Engineer: The target is Ragulator complex protein LAMTOR5: MESALEEHLDETMKNPAVVGVLCTDQQGHTLGCRGSLTDDQGGVVSVLAQQAAALCKDPTDTPTVVLESDTGNVLVRRHGTITVAVHKIAS

The starting nanobody is: EVQLVESGGGLVQPGGSLTLSCAASGFTFSIHAMAWYRQAPGKKRELVAFITSDGSTRYMDSVKGRFTISRDNAKNSVYLQMNSLRAEDTAVYYCAAFVGLLLGTSWGQGTLVTVSS

Modelled complex:
């Protein structure tokens, strides 16, 4: 039985530019993942988003972290109590 | 330590076929997506084919119908079957593993494919 989160992960993967997606809670526990991103990466994703938010004066700011490389980009952003990482193919 | 070793490249005539292999070690192969990239002289490295841990595949448009990516988790190996080869497929082909941190892409040394008369 799929949760609403699992359906959203599946929908995100339908974008042809997306090869991976991961969602994690504030403690770094992976809530779900697909494709190029794996369950054990929830901790590093959560910490990355947490540290990025710490760079903002306003604690309600939710910056997007973009990790760029020749093999793709990973975008990490906090959305409320979850953090989402998306791995997109570079053109 | 992650290690990827590509093999199977060579010189082939247009219309010919090659099978590339990539032997992987140093990580839990069965849970990681794998890919083939290629880089022609003077061009950026580009994704050719992608395969998830559970076998879902994705291909760049120019190779759809000609190339097939596959994996054998028992042998820790990923393959690229290349058919109907064209001169534009000439490139160094790299096996890639999506391990480590988010963009923890580990690369092999590459295998050269030359398509020429």

Where do they meet?

Analyst: The site includes a target loop around Gly35 and Ser36, the stretch from Met13 to Val19, a helix bearing Gln41 and Val44, and strand residues Leu67, Val74 and His87, with Thr71 in a nearby loop. Numbering is sequential along each chain and follows no antibody scheme. All structures and binding outcomes here are computational estimates, with nothing measured.

Engineer: What does the first step, T52A+L103G, do?

Analyst: The binder's Thr52, in CDR2, grazes target Gly35, while Leu103, in CDR3, rests against target Val74 and His87. Predicted affinity increases, and this becomes the working design. Ala52 keeps the light contact, and the Gly103 backbone hydrogen-bonds to target Thr71, although binder Gly100 loses its bond to target Gln41. Glycine may let the loop settle closer, but neither substitution can be credited alone.

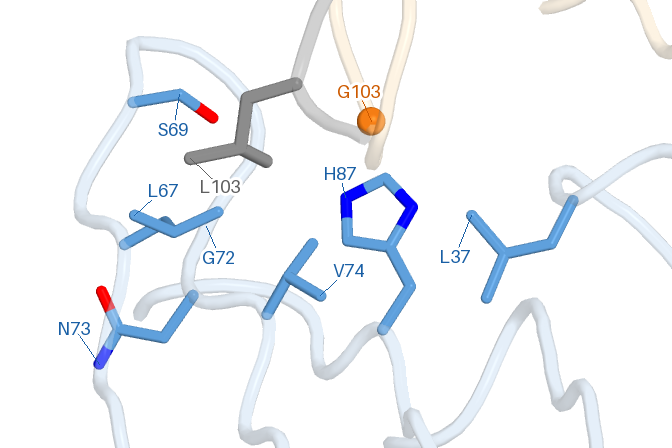
L103G, with the old side chain gray, the new residue orange and target residues, including Thr71's neighbour Gly72, Val74 and His87, blue. Here and below, any dashes link polar atoms that lie close in one sampled model; a bond that most other predictions lack is treated as absent in the text.

Engineer: What about G103F at that same position?

Analyst: It replaces the glycine bonded to target Thr71. The variant is predicted to bind more weakly, so Gly103 stays. Phe103 lies against target Leu67, Glu68 and Ser69, and binder Leu102 gains contact with target Val74, but the backbone bond is gone. The added packing apparently fails to make up for it.

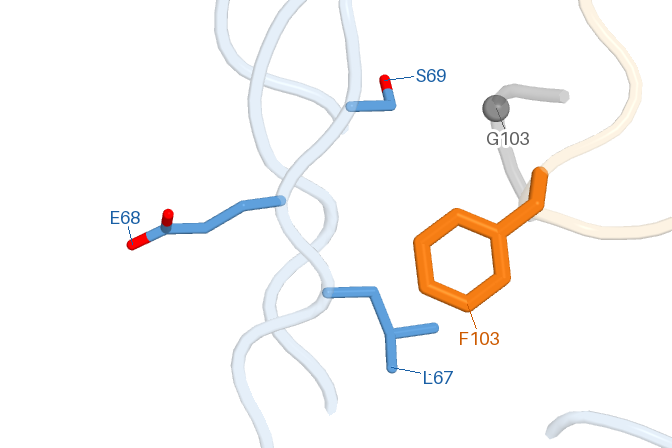
G103F near target Leu67, Glu68 and Ser69, with the old binder laid onto the new pose.

Engineer: And F98P+V99P, also in CDR3?

Analyst: Phe98 contacts target Ser36, Thr71 and His87, whereas Val99 has no consistent partner. Predicted affinity decreases sharply, and both substitutions are dropped. The variant cannot be placed reliably on the target. Losing the aromatic ring could be responsible, as could the backbone restriction of consecutive prolines.

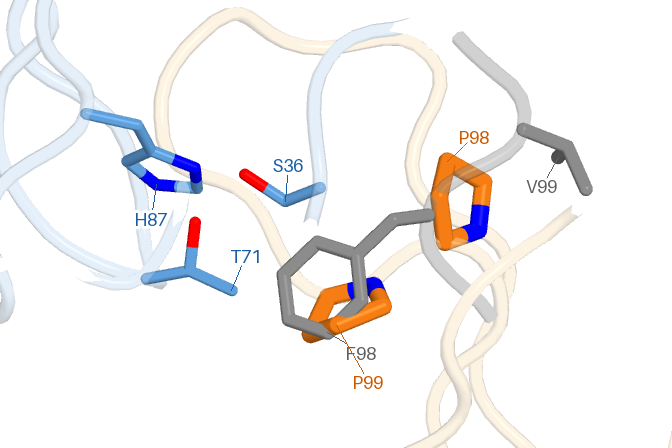
F98P+V99P laid onto the earlier pose, near target Ser36, Thr71 and His87.

Engineer: How does R58K fare?

Analyst: Arg58, in CDR2, hydrogen-bonds to the backbone of target Met13, Asn15 and Val18. The substitution is predicted to strengthen binding and joins the working design. Lys58 keeps those bonds and also nestles against Met13. Backbone carbonyl oxygens are good partners for a positively charged donor, and lysine's compact tip may fit among them better than arginine's broad, flat one.

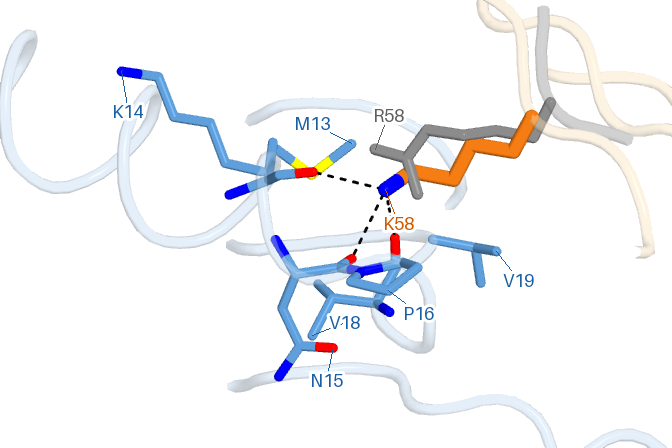
R58K beside target Met13, Asn15 and Val18.

Engineer: What happens with F50T+A52Q?

Analyst: In CDR2, Phe50 covers target Val19, Gly35 and Ser36, and Ala52 just reaches Gly35. Predicted affinity is much lower, so the working design is unchanged. No dependable bound arrangement emerges. Threonine probably cannot cover what the ring did, and glutamine may crowd Gly35, but their effects are not separated.

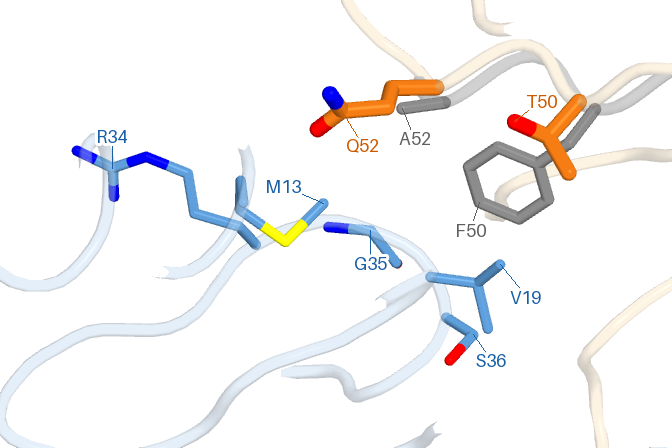
F50T+A52Q with target Val19, Gly35 and Ser36.

Engineer: Suppose the pair is A52S+K58Y.

Analyst: That changes the alanine by target Gly35 and the lysine bonded to target Met13, Asn15 and Val18. It is predicted to weaken binding greatly and is not kept. Ser52 still brushes Gly35, but Tyr58 leans on target Pro16 without the backbone bonds, and binder Leu102 loses contact with target Val45. The missing bonds are the likeliest cause, though serine may contribute.

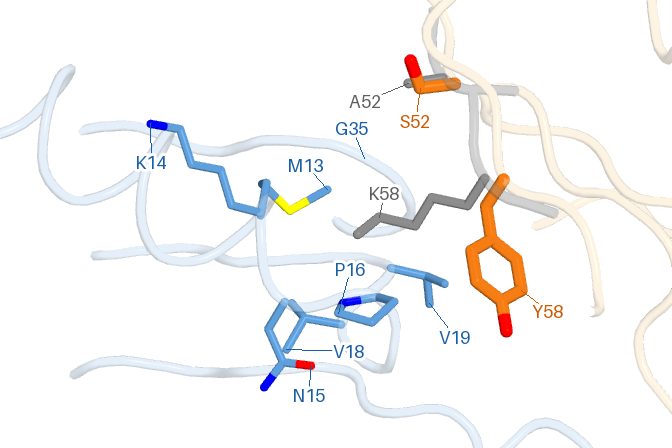
A52S+K58Y near target Met13, Pro16, Val18 and Gly35.

Engineer: What does A33H do in CDR1?

Analyst: Ala33 lightly touches target Gly35 and Ser36. With histidine, predicted affinity decreases steeply, so alanine remains. The binder's placement becomes uncertain, leaving no new contacts to describe. An imidazole ring may simply need more room than this target loop allows.

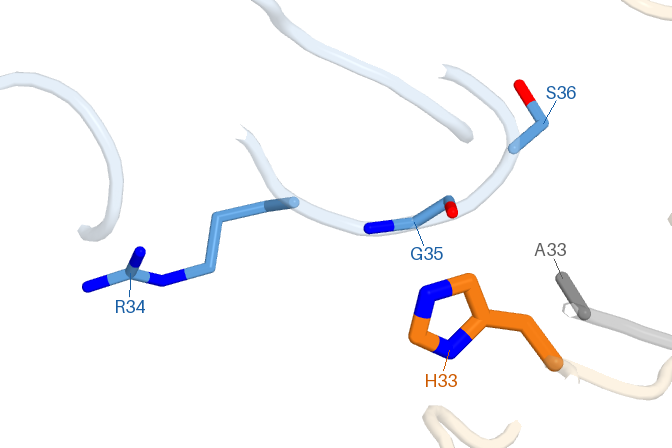
A33H beside target Arg34, Gly35 and Ser36.

Engineer: And T105Y?

Analyst: Thr105, in CDR3, makes only glancing contact with target Thr71. This variant is predicted to bind far more weakly and is set aside. Tyr105 presses against Thr71, and binder Ala33 against target Ser36. However, binder Leu102 loses its backbone bond to target Gln41 and its contacts with Val44 and Val45. The large ring seems to gain local contact by shifting CDR3 off the target helix.

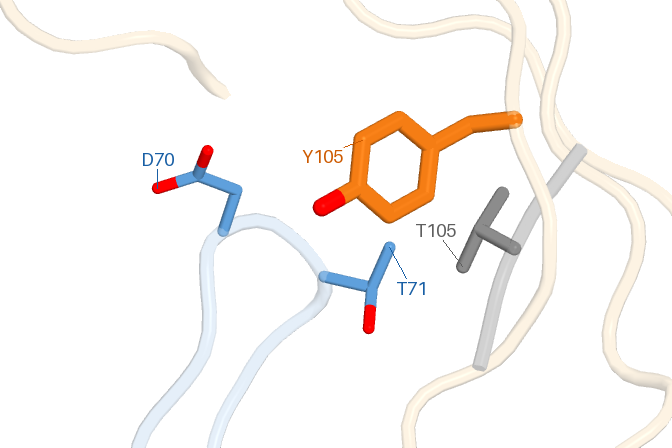
T105Y next to target Asp70 and Thr71.

Engineer: How about L102Y+G103N?

Analyst: Leu102 bonds through its backbone to target Gln41 and sits among Val44, Val45 and Leu67. In this comparison, Gly103 skims target Leu37, Thr71, Val74 and His87. Predicted affinity is lower, and the working design stands. Tyr102 retains only Leu67, and Asn103 finds no lasting partner, although binder Leu101 picks up target Val45 and Leu67. Leucine followed by glycine probably fits this largely hydrophobic surface better than the bulkier, more polar pair.

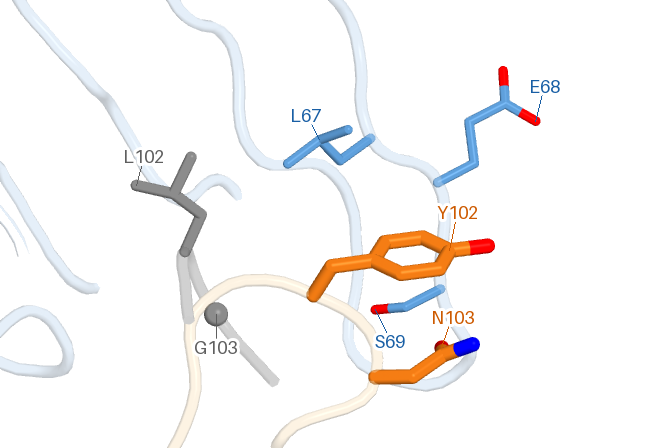
L102Y+G103N near target Leu67, Glu68 and Ser69, with the old binder laid onto the new pose.

Engineer: What comes of A33K?

Analyst: The starting point is again alanine's faint contact with target Gly35 and Ser36. Lysine is predicted to weaken binding severely and is not adopted. There is no trustworthy pose to inspect. Together with histidine, it suggests that this position has little space, and burying a charge could add to the cost.

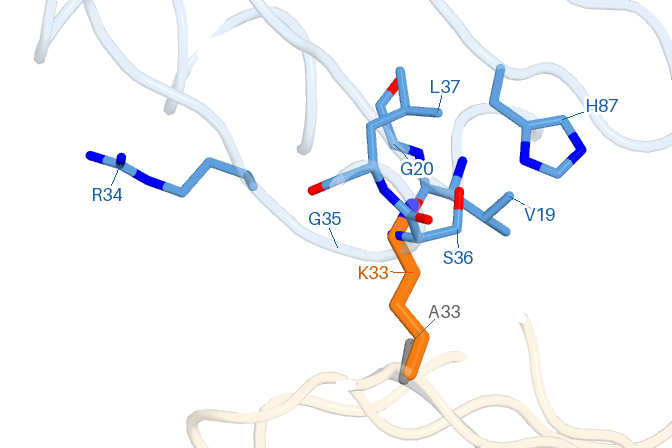
A33K laid onto the earlier pose, near target Arg34, Gly35 and Ser36.

Engineer: What does K58T do on its own?

Analyst: Lys58 lies along target Met13 and bonds to the backbone there and at Asn15 and Val18. Predicted affinity decreases greatly, so lysine is retained. Thr58 merely grazes target Pro16, and binder Leu102 loses target Val45. Threonine can donate a hydrogen bond, but it is uncharged and probably too short to reach those backbone groups.

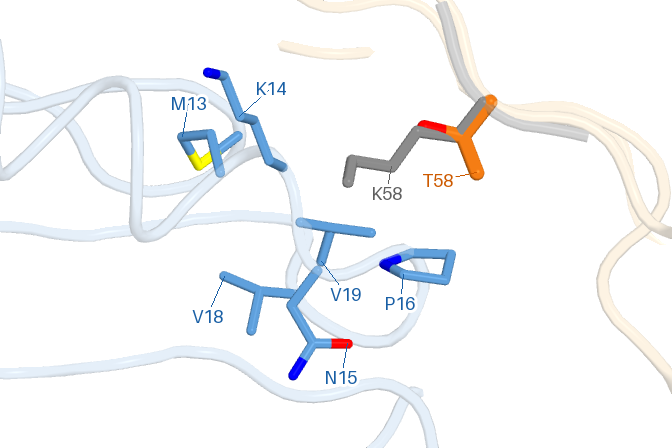
K58T with target Met13, Asn15, Pro16 and Val18.

Engineer: And K58S+F98Y?

Analyst: This replaces the same lysine along with the phenylalanine lying against target Ser36 and His87. The pair is predicted to bind much more weakly, and neither is carried forward. Tyr98 keeps both contacts, but Ser58 has no stable partner, and binder Phe50 loses target Ser36. Given K58T, the shortened residue 58 could explain the result, so tyrosine's own effect remains unknown.

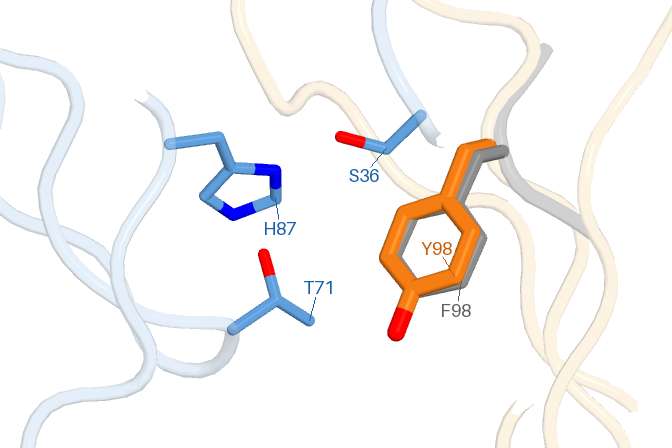
F98Y beside target Ser36, Thr71 and His87.

Engineer: What about A52L?

Analyst: Ala52 is only marginally in touch with target Gly35. Predicted affinity is far lower with leucine, and alanine stays. Leu52 makes fuller contact with Gly35, while binder Phe50 loses target Ser36 and binder Leu102 loses target Val45. The extra bulk may act as a wedge, disturbing the fit elsewhere.

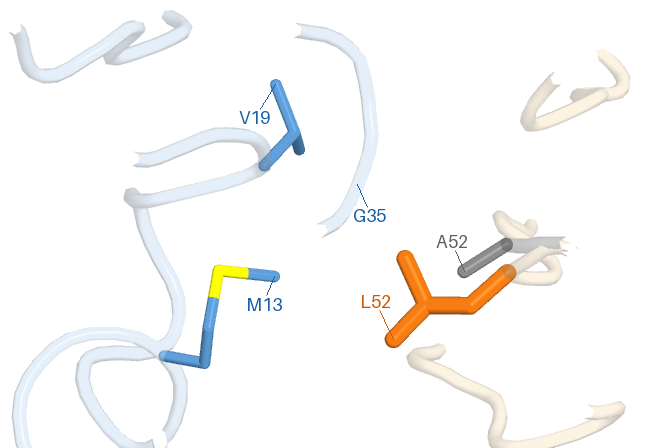
A52L near target Met13, Val19 and Gly35.

Engineer: How does the step V99I+T105A turn out?

Analyst: Val99 has no persistent target contact, and Thr105 brushes target Thr71. The variant is predicted to bind more tightly and becomes the working design. Ile99 still lacks a steady partner, Ala105 still brushes Thr71, and binder Leu102 loses target Val45. These contacts do not explain the gain, though an effect on CDR3's own shape is possible.

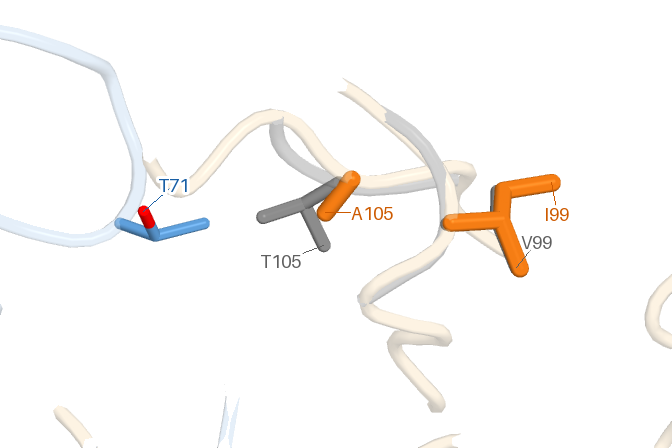
V99I+T105A with target Thr71.

Engineer: What follows from F98W+G103Q?

Analyst: Phe98 meets target Ser36, Thr71 and His87, and the Gly103 backbone bonds to Thr71. Predicted affinity decreases markedly, so both are left as they were. Trp98 keeps the same partners, but Gln103 holds none. Binder Leu102 loses its bond to target Gln41 and its contact with Val44, while binder Leu101 gains target Val74. Losing glycine may distort the loop, in line with the other substitutions at 103, though tryptophan could share the blame.

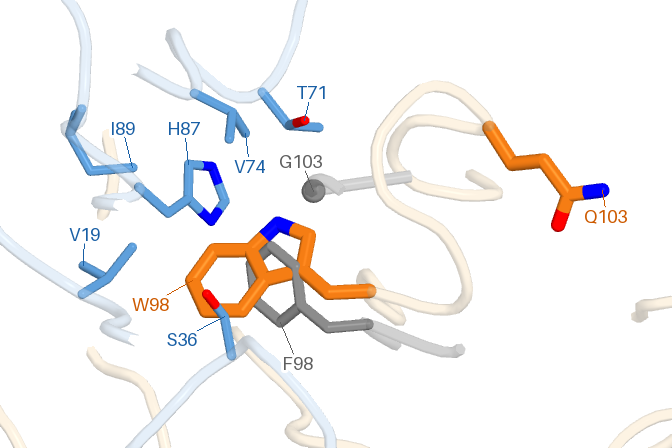
F98W+G103Q among target Ser36, Thr71, Val74 and His87.

Engineer: And F50I+G100R?

Analyst: Phe50 spans target Val19, Gly35 and Ser36, and Gly100, in CDR3, just reaches target Gln41. The combination is predicted to weaken binding substantially and is discarded. Ile50 keeps only Ser36, and Arg100 gets no firmer hold on Gln41. Binder Ala33, Ala52 and Leu101 gain contact with target Ser36, Gly35 and Val74, respectively, but binder Leu102 loses target Gln41, Val44 and Val74. Reduced coverage at 50 and a displaced CDR3 are both plausible causes.

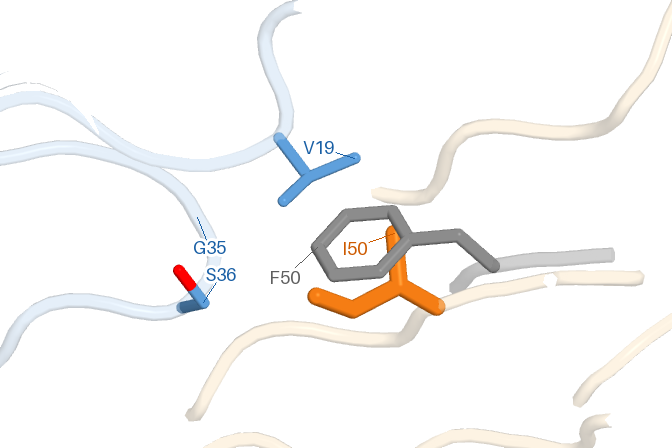
F50I beside target Val19, Gly35 and Ser36.

Engineer: What does F98R do?

Analyst: It removes the ring resting on target Ser36, Thr71 and His87. Predicted affinity is much lower, so Phe98 is kept. The modelled complex is too uncertain to assign contacts. A flexible, charged side chain is probably a poor replacement for a nonpolar ring here.

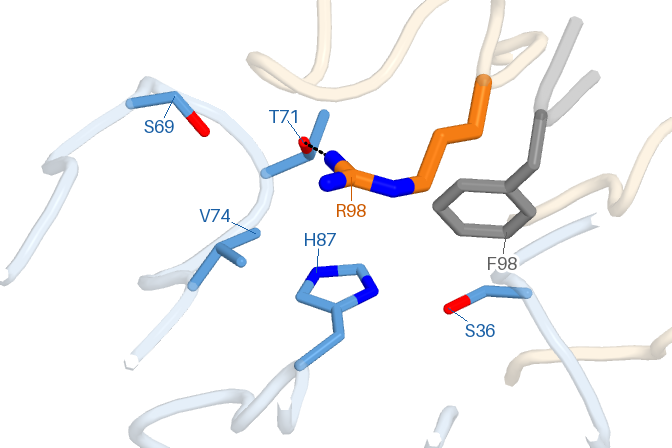
F98R near target Ser36, Thr71 and His87.

Engineer: Which design comes out best overall?

Analyst: The one carrying T52A+R58K+V99I+L103G+T105A, which is predicted to bind far more tightly than the start and has a confidently modelled interface. Its sequence is: EVQLVESGGGLVQPGGSLTLSCAASGFTFSIHAMAWYRQAPGKKRELVAFIASDGSTKYMDSVKGRFTISRDNAKNSVYLQMNSLRAEDTAVYYCAAFIGLLGGASWGQGTLVTVSS

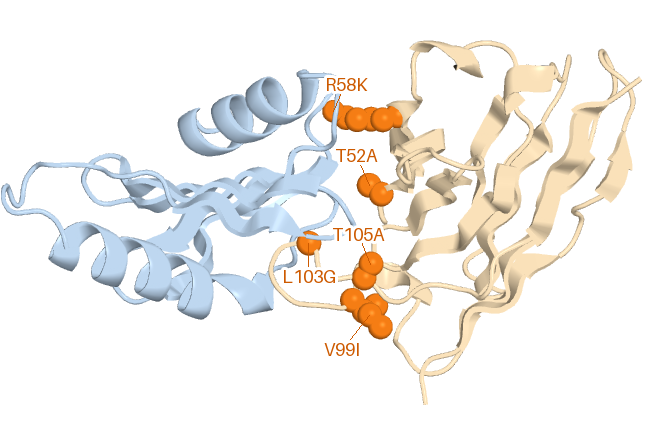
The whole final complex, with the target pale blue, the binder pale orange and side chains that differ from the start as orange spheres.

Engineer: So what does this target want from a binder?

Analyst: The predictions favor lysine at binder position 58, reaching the backbone of target Met13, Asn15 and Val18. They favor phenylalanine at 50, over target Val19, Gly35 and Ser36, and at 98, against target Ser36, Thr71 and His87. Binder Leu102 supplies a hydrophobic side chain for target Val44, Leu67 and Val74, plus a backbone bond to Gln41, while binder Gly103 offers its backbone to target Thr71. The preferences at 50 and 102 rest only on paired substitutions. The binder's framework, never varied, completes the interface: Tyr37 and Trp107 meet target Thr71, and Leu47 meets target Ile89.

Around these anchors, the predictions favor small residues at binder positions 33, 52 and 105. They argue against bulk there or at 103, a short side chain at 58, and arginine at 98. A larger residue that gains a local contact can still lower predicted affinity, often while Leu102 loosens its hold on the target helix.